A protein surface that mixes helix, strand and loop poses an awkward chemical problem. Its nonpolar side chains invite close packing, while its charged groups and exposed backbone must either find new partners or keep their water. The surface in question belongs to an AAA domain-containing protein from Eubacteriales, and the binder is a nanobody of 116 residues. Nothing here is measured: a model computes both the structures and the effects on binding.

The target sequence, which may be one domain of the full protein, is: MIIRPQYMELLKTYRDVPLVKILTGIRRCGKSTILEMLRDDLLKSGVSTDHIINMRYTSENFDDGMTDKDMYKGIREQMMGNERYYLLLDEVQEIAGWEKAVSSLLEDTNTDIYVTGSNSKLMSSEISTYLTGRYISIPVYTLSFAEYWISKSKAVFHRENF

The starting nanobody is: QVQLQESGGGLVQPGGSLRLSCAASGDISSALALGWYRQSPGKQRELVATITSVGSTNHVYSVKGRFTISRENAKNAWYLQMNSLKPEDTGVYYCHAILSLFLPSWGQGTQVTVSS

Backbone model:
Amino acid sequence: MIIRPQYMELLKTYRDVPLVKILTGIRRCGKSTILEMLRDDLLKSGVSTDHIINMRYTSENFDDGMTDKDMYKGIREQMMGNERYYLLLDEVQEIAGWEKAVSSLLEDTNTDIYVTGSNSKLMSSEISTYLTGRYISIPVYTLSFAEYWISKSKAVFHRENF
Amino acid sequence: QVQLQESGGGLVQPGGSLRLSCAASGDISSALALGWYRQSPGKQRELVATITSVGSTNHVYSVKGRFTISRENAKNAWYLQMNSLKPEDTGVYYCHAILSLFLPSWGQGTQVTVSS
């Protein structure tokens, strides 16, 4: 899957800003791949594997028995003291009340939080209730036909910022 | 395009204090994030501190307890109060603003030198 370089440049710009980074989009748009690329970038920058918490909420094991409190507790138990952690939380819409858990983690812990979810769930009133002023939404799209053609033609991508 | 201008840098003895100011040419009240970065000789630019529109802050571990970011939306300005300065804080300090999702802006930089 080809990922537009703008997403990684954006995530680097927002890294360590105290806002939840919410990647939205349909399945197969590249959200999970972007999280994997972010994990690799964090490791290259010197972040320890012990300080990256990666959770994928797509199995049936998480659907029926897992609450927002379980989500919070499961993540919190992996943390020591006030150390800095990077939370990469994939498909959070699978956990009812995930917004409350994420809001609590943002307030209670020394973390940089990145989540993925479906467009419809990430535009809900629950985000407004728990995360107003504390998130950015990054819509992720598949490559357009023109962008795919350009990549096969070895087109040069220009930087638009610093 | 909003223009950013740093001021307040200079030469200071270890243990001293400086206050950096960033003045913006336009409204910053709804900016997604405002920040300070620094670049030491031979190193890449690194985050020092950032503040959001709702006042949430993050300070890098090496400056926590010594530096404080703040903002004054009415003056289109934000600040970095730097106390207990150390020689390793030496570098060029840049103010940074994220006005919208894909619209970052950078200042020109101000030199901070901590030396006896």

Residues are numbered sequentially along each chain, not by an antibody scheme. At the outset, the binder's CDR1 and CDR3 loops meet the target's helical residues L10, T13 and Y14 and the strand residue I136. CDR2 faces the target's loop residues D16, P18, L19 and G133. Every edit is to the binder, and each design is made from and compared with the current lead, initially the starting nanobody.

The first design is T52->E, in CDR2, where the threonine rests against the target's P18 and L19. Predicted binding is much weaker, and the model cannot place the binder with confidence. A likely reason is that glutamate brings extra length and a charge to two nonpolar side chains, which offer nothing in return for the water it would shed.

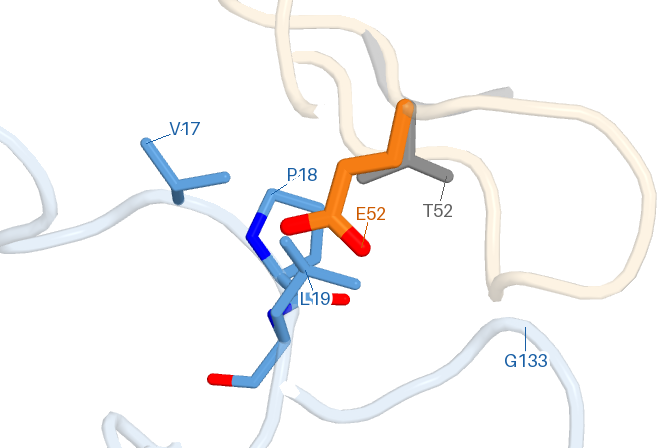
T52->E is laid onto the earlier pose, with the old side chain in gray, the new one in orange and the target's V17, P18, L19 and G133 in blue. Each close-up shows one of several predicted models, with close polar atoms joined by dashes; some don't hold up in repeat predictions, and the text doesn't count them.

V54->L changes a CDR2 valine that lies against the target's G133. This design is a poorer predicted binder, with no dependable bound arrangement. Glycine has no side chain, so a residue facing it comes close to the backbone, and there may be no room for leucine's additional carbon.

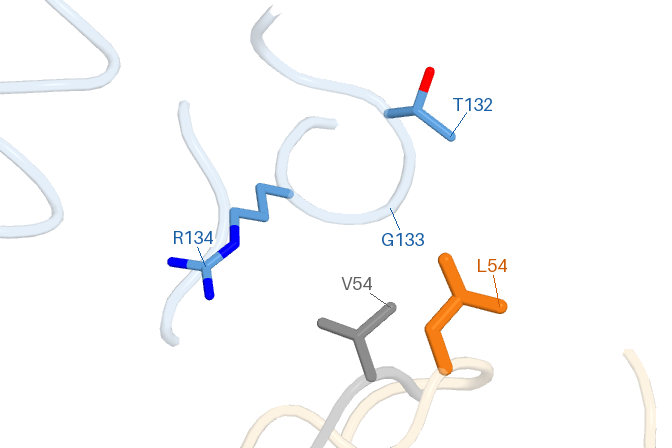
V54->L is shown with the target's T132, G133 and R134.

In S56->N, the CDR2 serine being replaced touches the target's P18. The edit is predicted to be harmless but no improvement, and is not kept. Asparagine makes the same contact, which suggests that either small polar residue serves here.

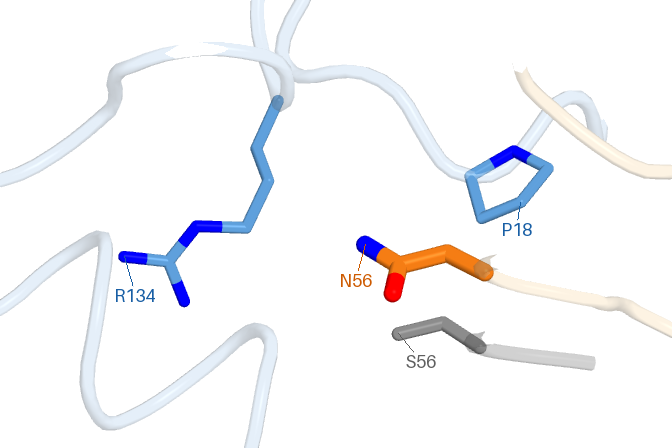
S56->N is shown beside the target's P18 and R134.

T50->R replaces a CDR2 threonine that only grazes the target's D16, V17 and P18. The design is expected to be a weaker binder, and its placement is uncertain. Arginine might in principle pair with D16, but a lightly touching residue need not have free space around it, and this long side chain probably does not fit.

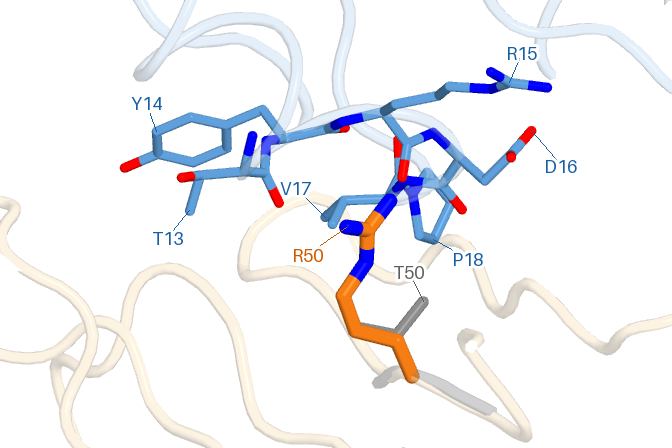
T50->R is laid onto the earlier pose near target residues T13 through P18.

Next comes N58->S. This CDR2 asparagine hydrogen-bonds to the backbone of the target's D16 and leans on P18. Predicted affinity decreases sharply, and no reliable complex emerges. Serine can also form hydrogen bonds, but may be too short to reach this loop by either polar or packing contact.

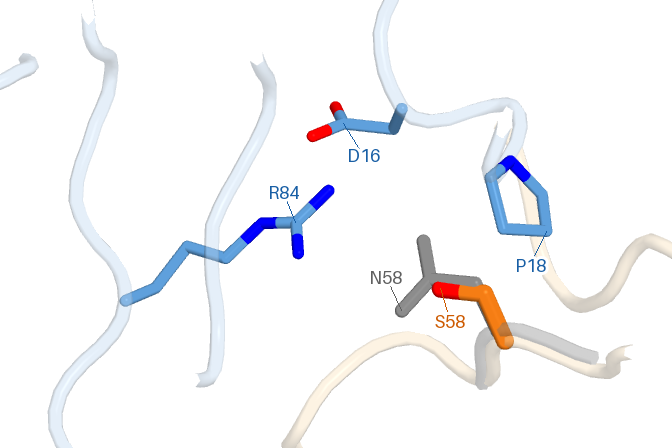
N58->S is laid onto the earlier pose with the target's D16, P18 and R84.

L101->K moves to CDR3, where the leucine sits against the target's L10 and Y14. The edit is predicted to be harmful, leaving the binding geometry unresolved. Lysine has a hydrocarbon stem, but its charged tip is probably ill suited to this leucine and aromatic ring.

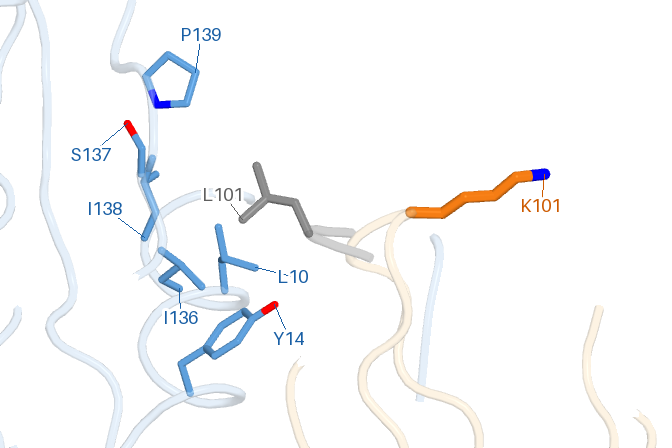
L101->K is laid onto the earlier pose with the target's L10, Y14 and I136 through P139.

V54->H returns to the valine facing the target's G133. Predicted binding is weaker, again without a trustworthy placement. Histidine and leucine differ in polarity but are both larger than valine, so crowding is the simplest explanation for the pair.

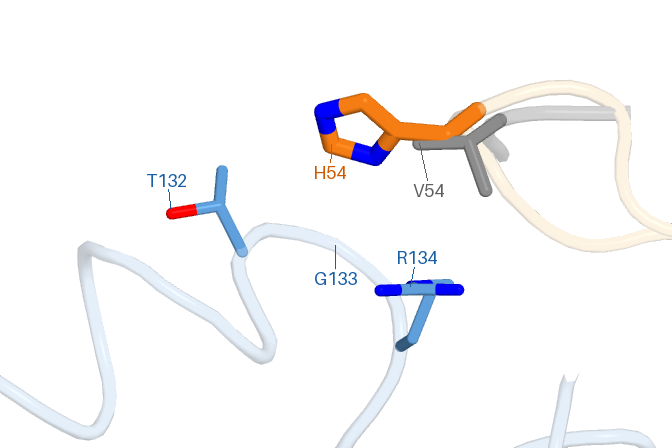
V54->H is shown with the target's T132, G133 and R134.

T52->N puts a neutral amide in place of the threonine on the target's P18 and L19. It gives a poorer predicted binder whose position is in doubt, though the loss is smaller than with glutamate. Charge therefore cannot be the whole story. Both replacements lack threonine's methyl group and compact branched shape, which plausibly suit this nonpolar patch.

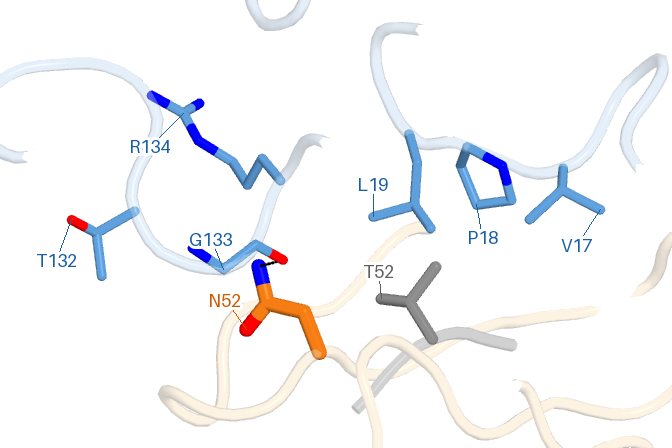
T52->N is shown among the target's V17 through L19 and T132 through R134.

F102->V shrinks a CDR3 phenylalanine that contacts the target's L10. Predicted affinity decreases, and the model finds no convincing way to dock the binder. Valine is still hydrophobic, but may not extend far enough to replace the ring.

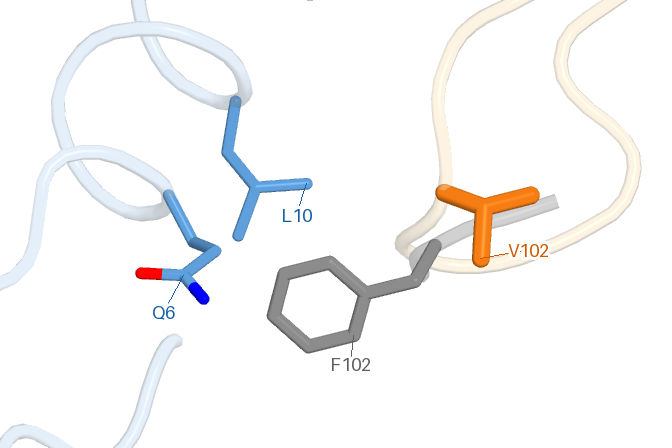
F102->V is shown with the target's Q6 and L10.

L101->I swaps the leucine on the target's L10 and Y14 for its isomer. The design is expected to be a weaker binder, with an unsettled pose. Since size and hydrophobicity hardly change, shape is the likely cause: isoleucine branches nearer the backbone.

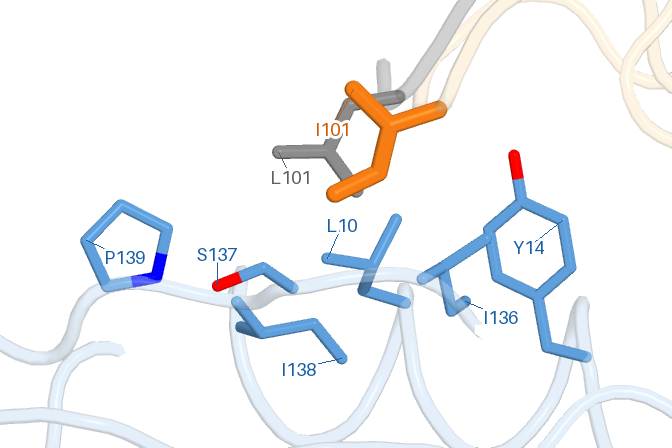
L101->I is shown with the target's L10, Y14 and I136 through P139.

N58->Y + L101->V alters two loops together, replacing the asparagine bonded to the target's D16 backbone and the leucine on its L10 and Y14. Predicted binding is much stronger, and this design becomes the current lead. Binder Y58 gives up the hydrogen bond and lies against the target's D16, P18 and R84, while V101 meets I136 and I138 and bonds to Y14 through its backbone. Elsewhere, the binder's framework Y37 gains a hydrogen bond to the backbone of target T13, and its F102 reaches P139. A broad ring may cover the D16 loop as serine could not, but this comparison cannot divide the credit between the edits.

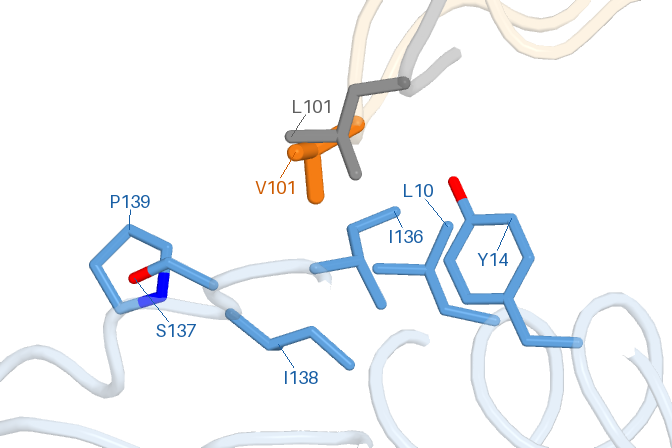
L101->V, one of the two edits, is shown with the target's L10, Y14 and I136 through P139.

F102->I acts on a phenylalanine that now touches the target's L10, P139 and W149. Predicted binding is essentially unchanged, and the edit is set aside. Isoleucine holds no persistent contact with the target, so the contacts do not explain the tie. Perhaps this lead depends less on position 102 than the starting design did.

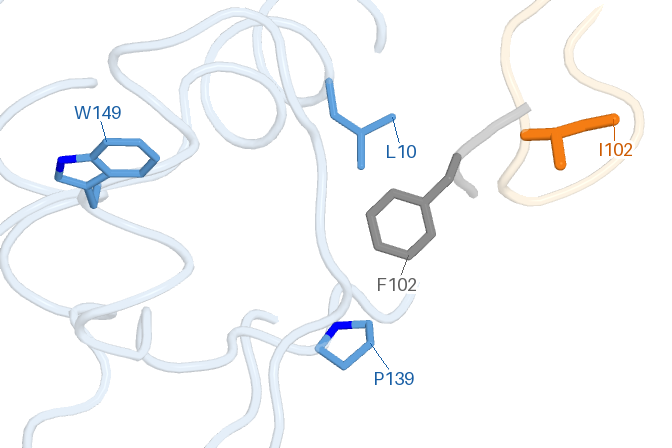
F102->I is shown with the target's L10, P139 and W149.

F102->Y adds a hydroxyl to that same ring beside the target's L10, P139 and W149. The edit is predicted to be helpful and passes into the current lead. Tyrosine retains only the L10 contact, and other parts of the interface adjust. Binder L32 trades the target's I136 for Y14 and binder A33 meets V17, while Y37 loses its hydrogen bond and Y58 leaves P18. No hydrogen bond from the new hydroxyl to the target appears, so the gain may come from this resettling.

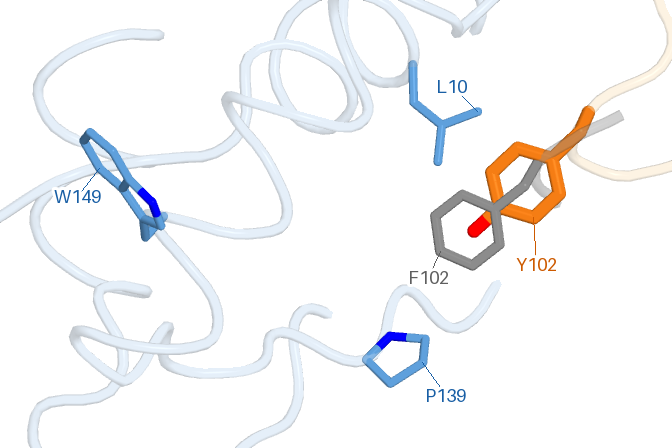
F102->Y is shown with the target's L10, P139 and W149.

L32->G + V101->L removes the CDR1 side chain lying on the target's Y14 and lengthens the valine that now touches its L10. The result is a poorer predicted binder, and both edits are dropped. The nanobody shifts on the target: G32 only brushes L19, while L101 stays on L10. Glycine may leave a gap beside Y14 and loosen CDR1, though the pair alone cannot establish which edit is responsible.

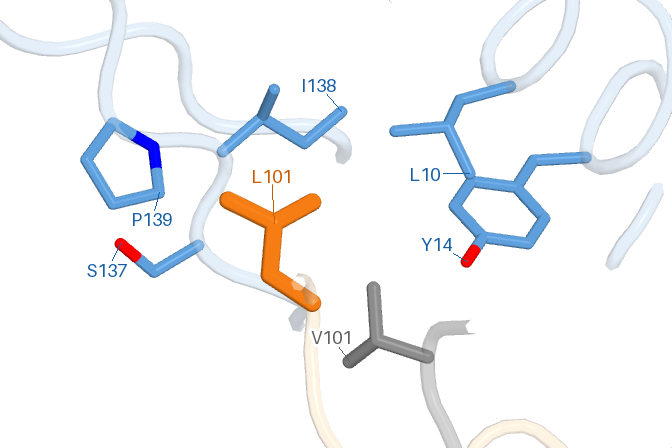
V101->L, one of the two edits, is shown with the target's L10, Y14 and S137 through P139.

V101->L is then made on its own, again replacing the valine on the target's L10. Predicted affinity increases, making this the current lead. The restored leucine spans L10 and Y14 and forms a backbone hydrogen bond to Y14, and binder L32 regains the target's I136. Leucine's longer reach seems to suit the site. The result points to L32->G as the damaging edit in the preceding design. It also hints that N58->Y drove the earlier large gain, although that edit is never tested alone.

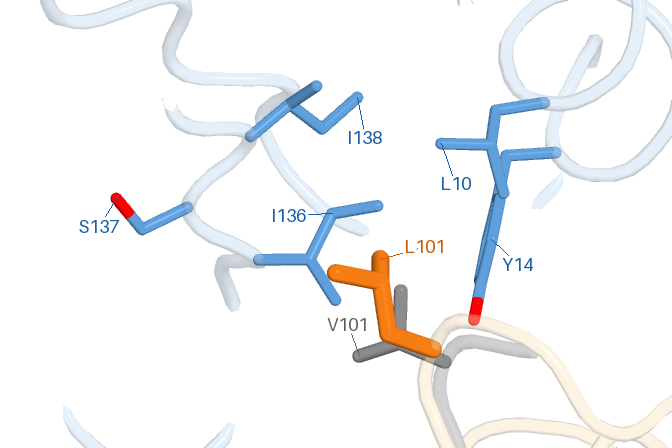
V101->L is shown with the target's L10, Y14 and I136 through I138.

T57->K concerns a CDR2 threonine in only glancing contact with the target's P18. Predicted binding stays about the same, and the current lead stands. Lysine is equally peripheral, probably leaving its charge in water.

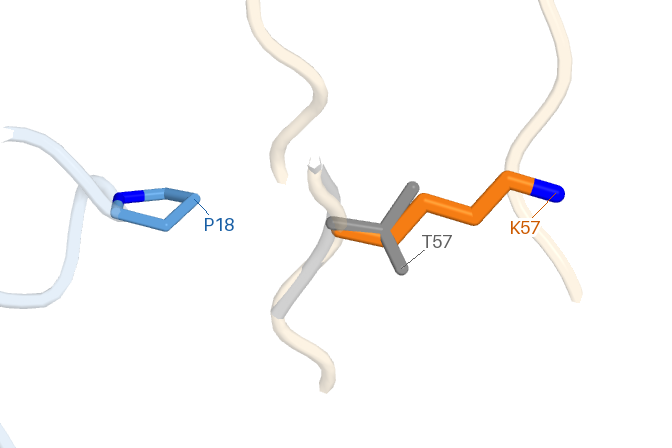
T57->K is shown with the target's P18.

T50->I changes a threonine that by now rests on the target's V17. This design is expected to be a far weaker binder, and the model loses confidence in its placement. Isoleucine would seem a natural partner for valine, but it is bulkier than threonine and lacks the hydroxyl. Together with the arginine result, this suggests a confined space that needs a small, perhaps polar, side chain.

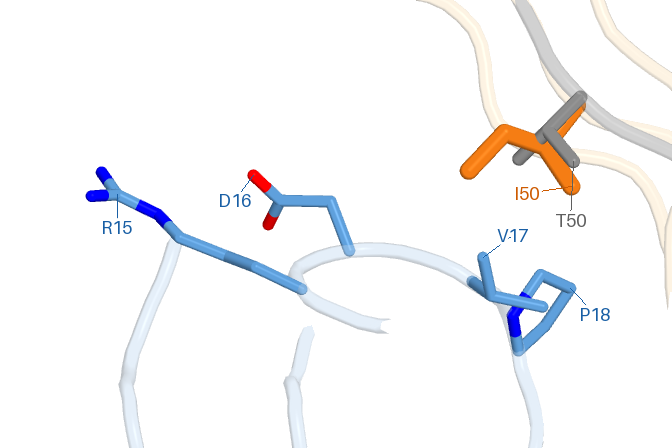
T50->I is laid onto the earlier pose with the target's R15, D16, V17 and P18.

P104->S replaces a CDR3 proline that has no lasting contact with the target. The design is a better predicted binder and takes over as the current lead. Serine makes no lasting contact either, but binder S100 gains a backbone hydrogen bond to the target's Y14, and binder L101 reaches I136. Removing proline's backbone constraint plausibly lets CDR3 settle closer.

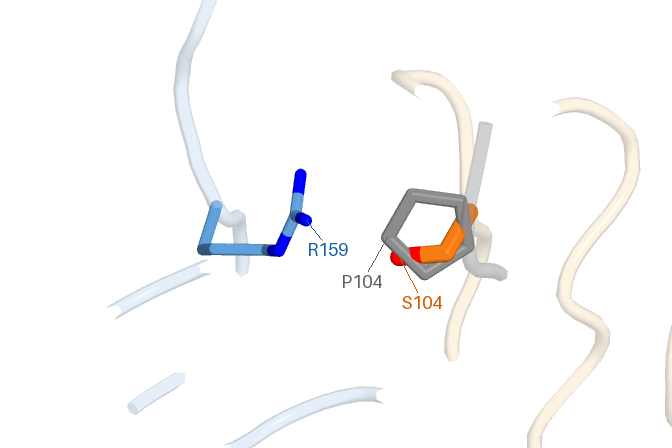
P104->S is shown with the target's R159.

This last lead is the best design overall, carrying N58->Y + F102->Y + P104->S, with leucine back at position 101. Its predicted binding is much stronger than that of the starting nanobody, and its interface is modelled with confidence.

Its sequence is: QVQLQESGGGLVQPGGSLRLSCAASGDISSALALGWYRQSPGKQRELVATITSVGSTYHVYSVKGRFTISRENAKNAWYLQMNSLKPEDTGVYYCHAILSLYLSSWGQGTQVTVSS

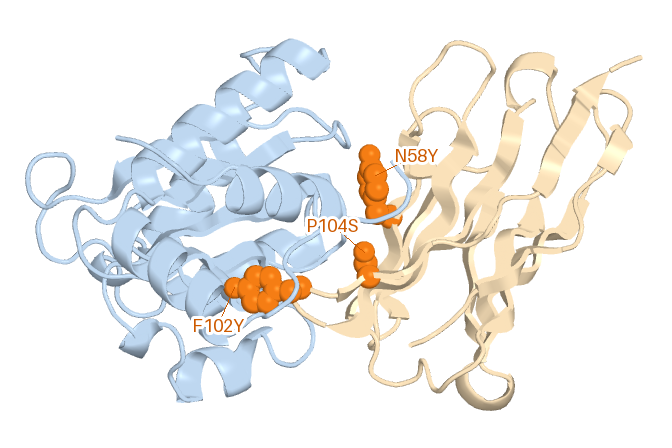
The final complex is shown with the target in pale blue, the binder in pale orange and the side chains that differ from the start as orange spheres.

The predictions favor a binder that surrounds the target's Y14 with nonpolar side chains and backbone hydrogen bonds. Binder L32 and L101 each touch Y14 and I136, I98 covers T13 and Y14, and the backbones of S100 and L101 supply the bonds. Leucine is preferred at 101, over lysine or the beta-branched isoleucine and valine, and glycine at 32 is best avoided. Tyrosine is favored at 102, where it finally meets the target's L10 and F157, and serine over proline at 104.

Along the target's loops, the predictions favor compact binder residues: A33 and T50 lie against V17, T52 against P18 and L19, and V54 against G133. Every larger replacement tried at 50, 52 or 54 weakens predicted binding, whether charged, polar or hydrophobic. Position 58 instead appears to need reach, with tyrosine lying across the target's D16 and R84 and serine doing badly. Positions 56 and 57 tolerate the polar replacements tried, without predicted gain.